Nanobody substitutions against a Leptospira wolffii copper chaperone

Target, the copper chaperone or one domain of it: MYELILEGMTCSHCAKTVEKAVLSAEPSSKPSVDLDTQKVTVDNGDIEKISQAIEDSGYSVVSTRKL

Starting nanobody, numbered sequentially along the chain: EVQLQASGGGFVQPGGSLRLSCAASGYTDSILRVGWFRQAPGKEREFVSAISWSGSSYTYYADSVKGRFTISRDNSKNTVYLQMNSLRAEDTATYYCAPAKTVLGRWVPVSYDYWGQGTQVTVSS

Structure prediction before any mutation:
């Protein structure tokens, strides 16, 4: 399980866009987006591919942490 | 927290080669990517290359260095290397390594607090 810290995710539509980007990169993952903390939690998947998809959607991935 | 130390600079003739090292210490588990940036006197800092630290290994290069520079990592030593070949006078700069991110497709350091002193590369006849 990974926690990704993002920048630029400021609205509820942003959270849905990020969720869809993660699922597009890793269809079997279960993303959970917390808009207030700018965090995305994923249960599995390749963190670099997930980060690429989030970045392609217009958001920055600052850091990651394995939970 | 995390510390990154750049080293390996020097003086070379045009066409020469150097290998830079970026040694990481501290809480490196939080790093997604490590990037190399450079700054020449009177110019803005620019992106050179980046490599994924976590996840699958991907490499990224500025157009100006593609085909000449190769970035790599040695996870057992927590170190990233930048092999610079076919060096040109315009490669002369202070080189820095830092955790890297993208903002709207542009590579920037996560924080300038990691920047350190850098390592000088001088390419001159």
């Amino acid at each position: 399980m990974y926690e990704l810290i993002l920048e630029g995710m400021t609205c509820s539509h942003c959270a849905k866009t990020v969720e869809k980007a993660v699922l597009s990169a890793e269809p079997s993952s279960k993303p959970s987006v917390d808009l207030d903390t700018q965090k995305v939690t994923v249960d599995n998947g390749d963190i670099e591919k997930i980060s690429q998809a989030i970045e392609d959607s217009g958001y920055s991935v600052v850091s990651t942490r394995k939970l | 927290e995390v510390q990154l130390q750049a080293s390996g600079g020097g003086f070379v003739q045009p066409g020469g080669s150097l290998r830079l090292s970026c040694a990481a210490s501290g809480y490196t588990d939080s790093i997604l990517r490590v990037g190399w940036f450079r700054q020449a006197p009177g110019k803005e800092r620019e992106f050179v290359s980046a490599i994924s630290w976590s996840g699958s290994s991907y490499t990224y290069y500025a157009d100006s260095v593609k085909g000449r520079f190769t970035i790599s990592r040695d996870n057992s030593k927590n170190t990233v290397y930048l092999q610079m070949n076919s060096l040109r006078a315009e490669d002369t700069a202070t080189y820095y390594c830092a955790p890297a991110k993208t903002v709207l497709g542009r590579w920037v350091p996560v924080s300038y607090d990691y920047w350190g002193q850098g390592t000088q590369v001088t390419v001159s006849s």

All structures and binding effects described here were model predictions, not experimental findings.

1. The first step combined L32F in CDR1 with G55K in CDR2. L32 had packed against target S51, V61 and T64, while G55 grazed target D46, I47 and E48. The variant's predicted affinity sank below that of the starting design, which remained the running best. No reliable pose emerged. Either larger side chain may have crowded the interface.

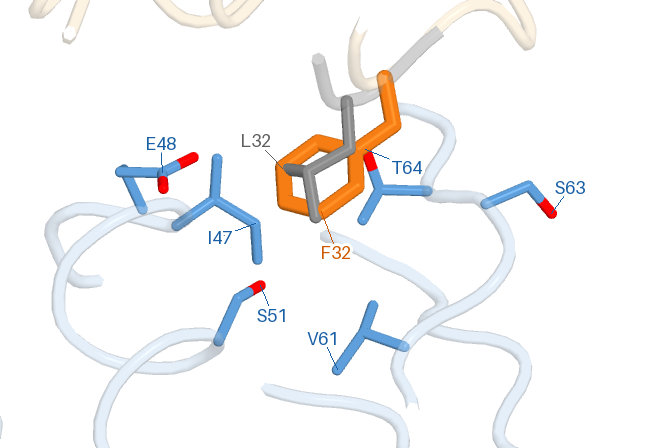
L32F near target S51, V61 and T64, with the old side chain gray, the new one orange and target residues blue. Here and below, any dashes link polar atoms that lie close in one sampled model; the discussion ignores those that don't recur across predictions.

2. S52K and Y58N changed two CDR2 residues that had packed against target E48, with Y58 also reaching target Q52. The predicted effect was much weaker binding. The model could not place the variant confidently. Lysine might have complemented E48 in charge, but perhaps lacked room, while asparagine gave up the ring's packing surface.

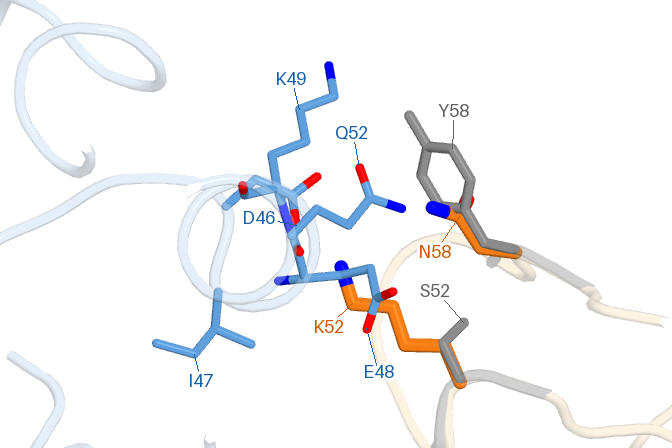
S52K and Y58N overlaid on the earlier pose, near target E48 and Q52.

3. S30T and L32S in CDR1 came with T102R in CDR3. S30 had shared a backbone hydrogen bond with target T64, and L32 had rested on target S51, V61 and T64. T102 had hydrogen-bonded to target E55 and, through the backbone, to target S60. The affinity prediction was a large improvement, making this the running best. T30 kept the backbone bond, and S32 packed on target S63. R102 retained the S60 bond while packing against E55 and forming a salt bridge with it. That charge pairing plausibly helped, although no substitution was tested alone.

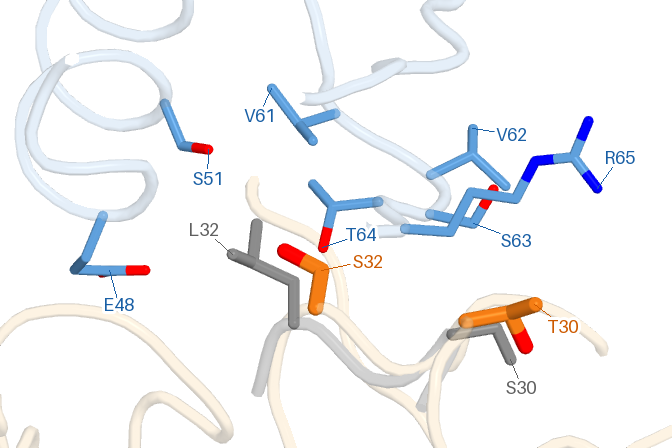
L32S and S30T beside target V61, S63 and T64.

4. T30S reversed one change, and K101Y altered CDR3. T30 had bonded to the target T64 backbone, and K101 had formed a salt bridge with target E7. The variant's computed affinity fell below the running best. S30 only brushed target S63 and T64. Y101 hydrogen-bonded to target E7 and packed on it and on S60, V61 and V62, apparently too little to replace the lost salt bridge and backbone bond.

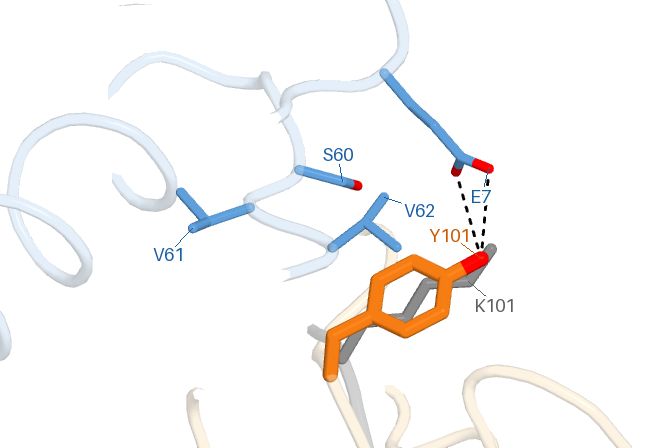
K101Y with target E7, S60, V61 and V62.

5. R33K, S52P and L104F touched all three loops. R33 had packed on target E48 and formed salt bridges with E48 and E55. S52 had also lain against target E48, and L104 had grazed target G58. Binding was expected to become much weaker. No dependable pose resulted. Lysine kept the charge but may have lacked the shape to span both glutamates, and proline may have distorted CDR2.

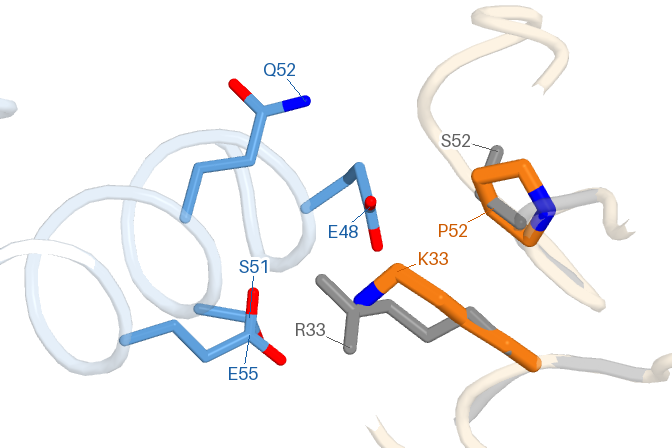
R33K and S52P overlaid on the earlier pose, near target E48 and E55.

6. Next came R33G, S52R and S56N. R33 had bridged target E48 and E55, S52 had packed on E48, and S56 had hydrogen-bonded to target D46. The predicted affinity showed a steep decline from the running best. The pose was uncertain, suggesting that a nearby arginine could not stand in for R33.

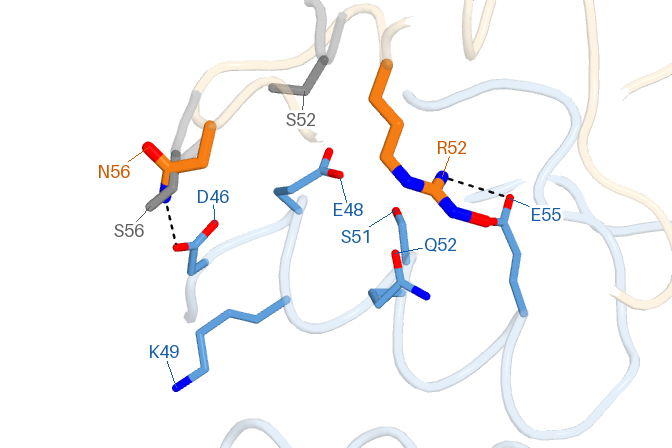
S52R and S56N near target D46 and E48.

7. S32T and Y58D replaced a serine resting on target S63 and a tyrosine lying across target E48, K49 and Q52. The variant's predicted affinity dropped far below the running best. No convincing complex was found. Aspartate would have removed the ring and brought negative charge near target E48, though the branched threonine may also have fitted poorly.

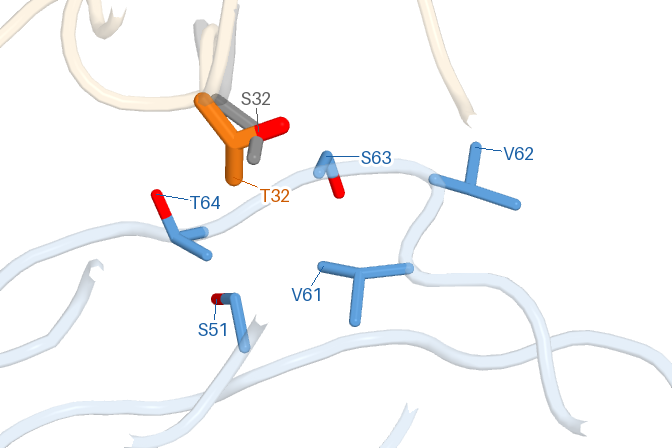
S32T overlaid on the earlier pose, near target S63 and T64.

8. T30H was paired with Y58R. T30 had made the backbone bond to target T64, and Y58 had covered target E48, K49 and Q52. The modelled effect was weaker binding. H30 kept the bond and added packing on target R65. R58 packed on target E48 and Q52 and hydrogen-bonded to Q52, but the K49 contact disappeared, as did the bond from the binder's framework Y60 to Q52. Arginine may have competed with its neighbor for that glutamine.

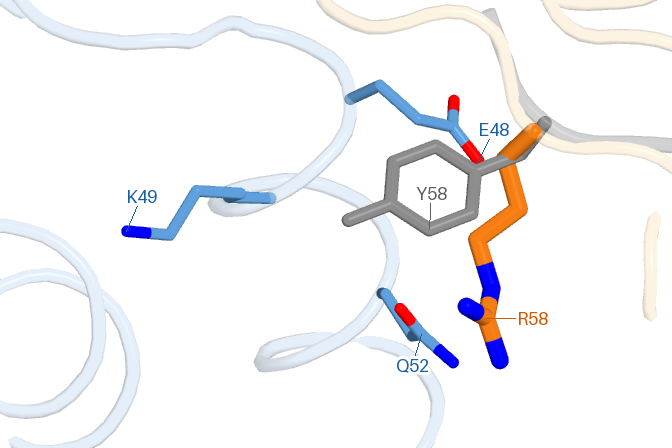
Y58R with target E48, K49 and Q52.

9. R33Y and Y58L replaced the arginine bridging target E48 and E55 and the tyrosine on target E48, K49 and Q52. The affinity prediction was a large decline from the running best. The binder had no settled placement, plausibly because a neutral ring could not satisfy the glutamates.

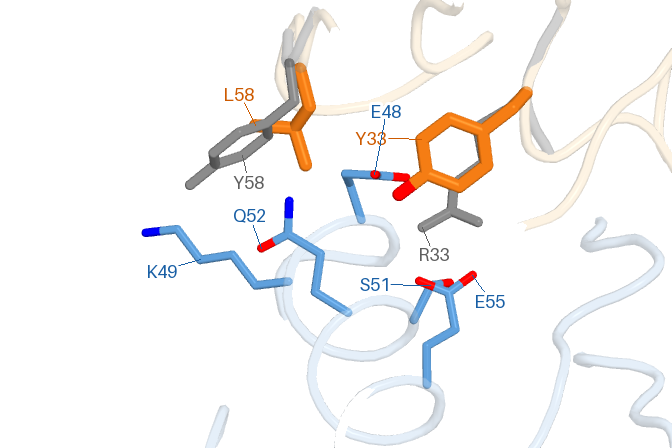
R33Y and Y58L overlaid on the earlier pose, near target E48, Q52 and E55.

10. S32A and S52Y changed serines that had packed on target S63 and E48, respectively. The variant's modelled affinity fell far below the running best. No trustworthy pose was obtained. As with earlier replacements of S52, limited room was a possible cause, though losing the S32 hydroxyl could also have mattered.

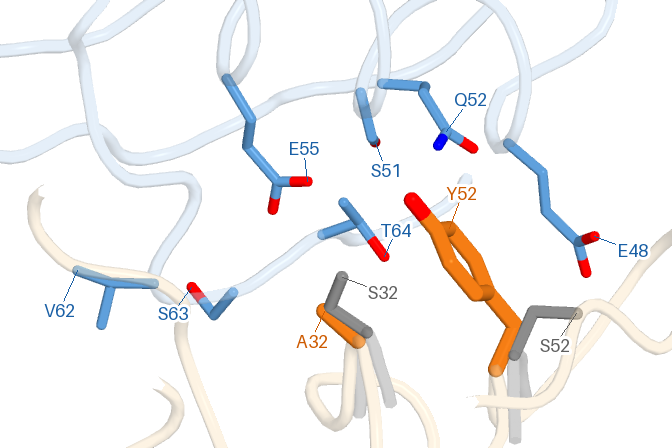
S32A and S52Y near target E48 and S63.

11. D29I altered a CDR1 residue at the fringe of target T64 and R65, and R33N replaced the partner of target E48 and E55. Binding was predicted to get much weaker. The model found no firm pose, probably because short, neutral asparagine could not supply the salt bridges.

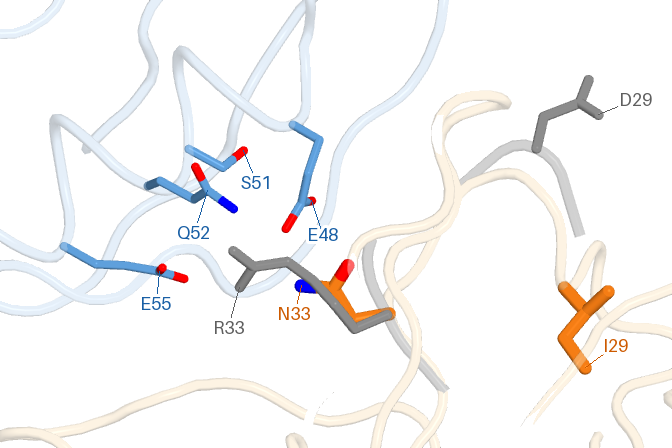
R33N and D29I overlaid on the earlier pose, with target E48 and E55.

12. D29S, T30Y and S56H came together. D29 had skimmed target T64 and R65, T30 had bonded to the T64 backbone, and S56 had hydrogen-bonded to target D46. The affinity prediction showed no real departure from the running best, which was retained. S29 stayed peripheral, while Y30 kept the backbone bond and both packed on and hydrogen-bonded to target R65. H56 hardly reached target D46, but binder Y58 moved from target Q52 to bond with D46. Gains and losses apparently balanced.

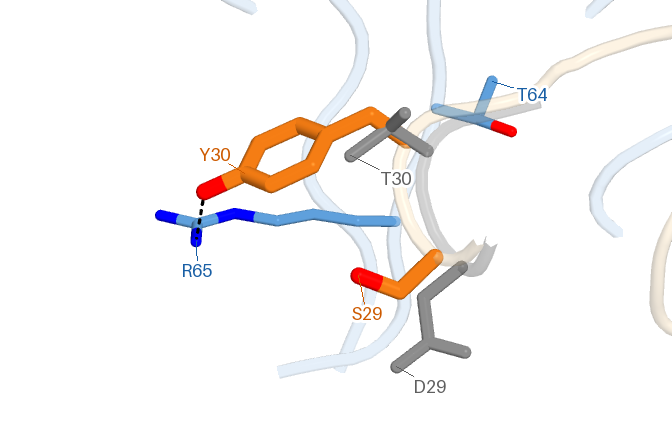
T30Y and D29S beside target T64 and R65.

13. G55D and V103Y changed residues with only glancing contacts, G55 with target D46 and I47, and V103 with target S60. The variant's predicted affinity stayed about level, and the running best was unchanged. Y103 remained marginal, and D55 put like charge beside target D46. Binder Y58 again left target Q52 and took over bonding to D46 from binder S56, while binder S52 gained a hydrogen bond to target E48. These shifts may have offset the repulsion.

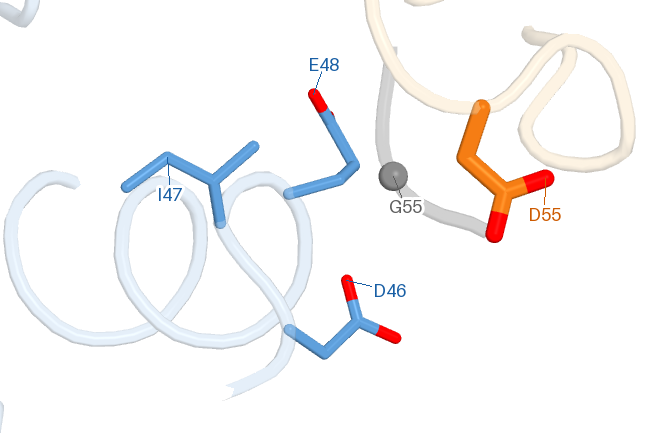
G55D near target D46, I47 and E48.

14. S54V in CDR2 accompanied L104R in CDR3. S54 had brushed target I47, E48 and T64, and L104 had brushed target G58. The predicted effect was stronger binding, and the variant became the running best. V54 packed on target T64, whereas R104 found no lasting partner. Binder T30 gained a backbone hydrogen bond to target S63, and binder S32 a hydrogen bond to T64. Binder Y58 again traded target Q52 for D46 as the S56 bonds vanished. Valine may have tightened the fit against the strand, although its contribution was not isolated.

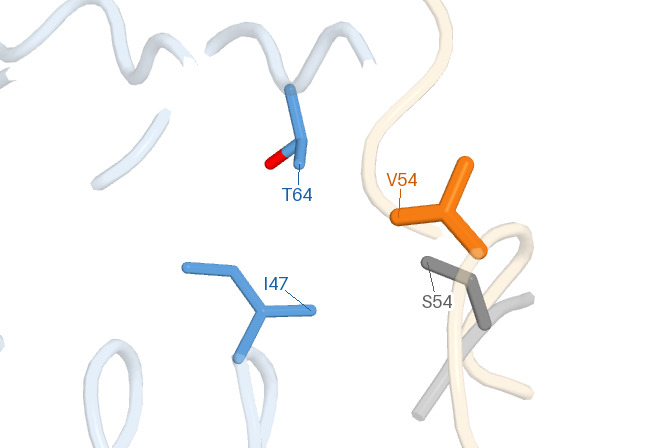
S54V with target I47 and T64.

15. R33Q and V54T replaced the arginine bridging target E48 and E55 and the valine on target T64. The computed affinity showed a large decline from the running best. The pose could not be resolved. Threonine roughly preserved valine's shape, making the loss of arginine the likelier cause.

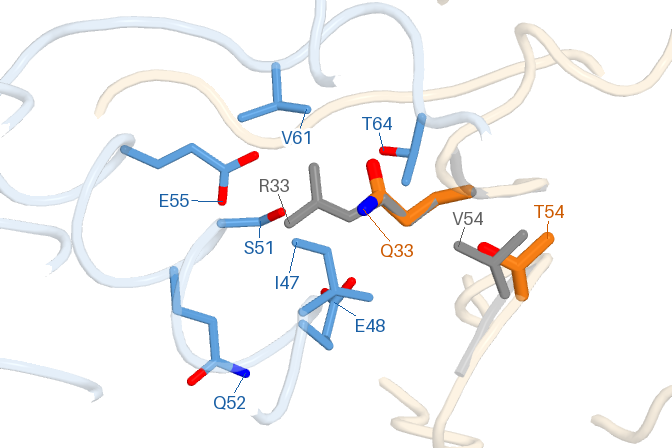
R33Q and V54T overlaid on the earlier pose, near target E48, E55 and T64.

16. I31L, R33T and S52T were tried together. I31 had grazed target T64, R33 had paired with target E48 and E55, and S52 had packed on E48. The variant's modelled affinity sank far below the running best. Like every variant lacking R33, it had no credible pose, so little could be learned about the two conservative substitutions.

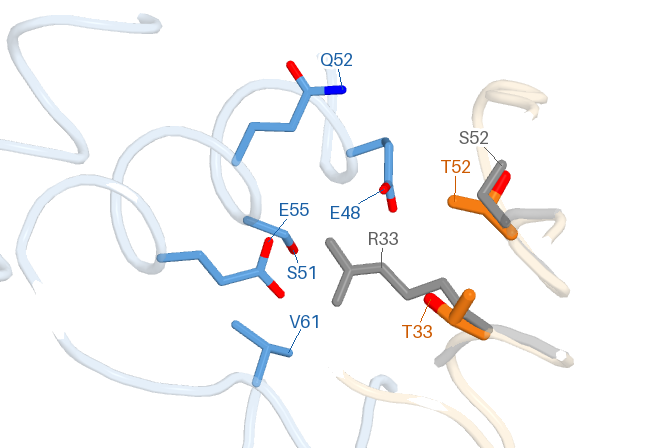
R33T and S52T overlaid on the earlier pose, near target E48 and E55.

17. D29W changed the residue skimming target T64 and R65, while Y112A removed a CDR3 ring with no persistent target contact. Binding was expected to get stronger, and this became the running best. W29 packed against target R65, plausibly because a broad aromatic face suits arginine. A112 made no steady contact either, so the contacts could not explain any part it played.

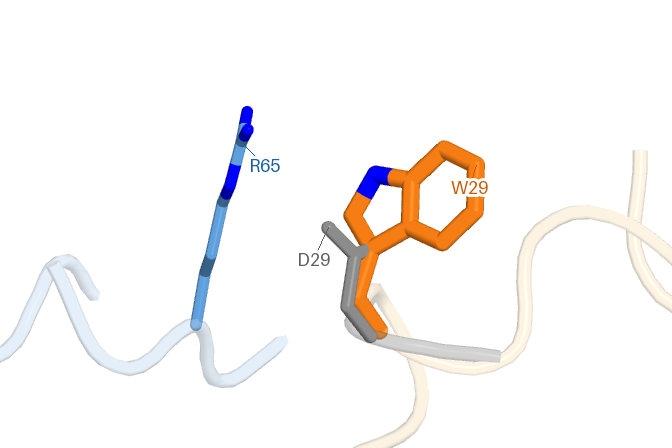
D29W beside target R65.

18. S32W and V54P replaced a serine that had packed on target S63 and hydrogen-bonded to T64, and a valine that had rested on target Y2 and T64. The affinity prediction was a large decline from the running best. No reliable complex was modelled. Tryptophan may have been too bulky, as phenylalanine perhaps was in step 1, and proline may have strained CDR2.

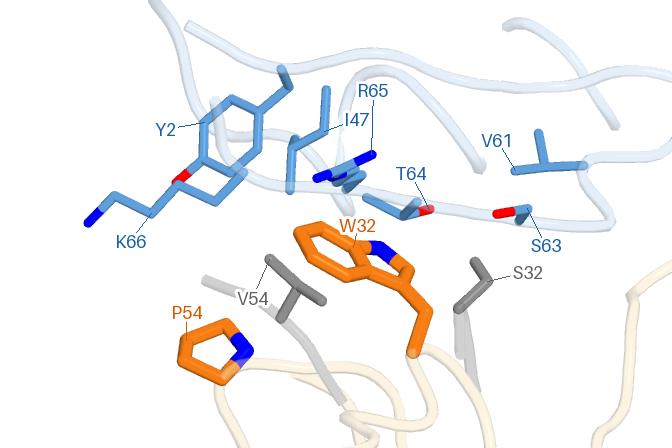
S32W and V54P overlaid on the earlier pose, near target Y2, S63 and T64.

The best design overall came from step 17 and carried D29W, S30T, L32S, S54V, T102R, L104R and Y112A. Its interface was modelled with confidence, and its predicted binding was far stronger than the starting design's.

Final sequence: EVQLQASGGGFVQPGGSLRLSCAASGYTWTISRVGWFRQAPGKEREFVSAISWVGSSYTYYADSVKGRFTISRDNSKNTVYLQMNSLRAEDTATYYCAPAKRVRGRWVPVSADYWGQGTQVTVSS

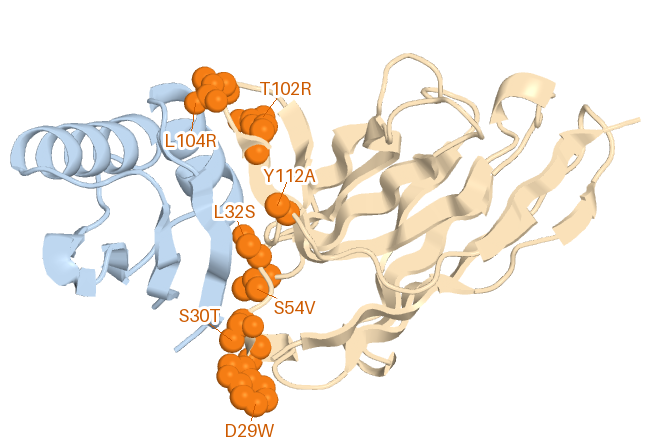
The final complex, with the target pale blue, the binder pale orange and side chains that differed from the start as orange spheres.

The predictions favored positive side chains facing the target's acidic residues. Binder R33 bridged helix residues E48 and E55, R102 paired with E55 and D56, and K101 paired with strand residue E7. Binder tyrosines completed the helix contact, Y58 at target D46 and E48, and Y60 at target E48 and Q52, with the small binder S52 tucked against E48.

Along the target's strand, the predictions favored backbone hydrogen bonding from binder position 30, which tolerated several side chains, and a small hydroxyl-bearing residue at 32 beside target S63 and T64. Nonpolar packing came from binder V54 on target Y2 and T64, V110 on target V62, and W29 on target R65. Binder positions 56 and 103 appeared more forgiving.

The changes to avoid were replacing binder R33, even with lysine, enlarging S52, removing the Y58 ring, and placing an aromatic residue at 32. Each was predicted to weaken binding whenever it appeared, though always alongside other substitutions, so these warnings rested on recurring patterns.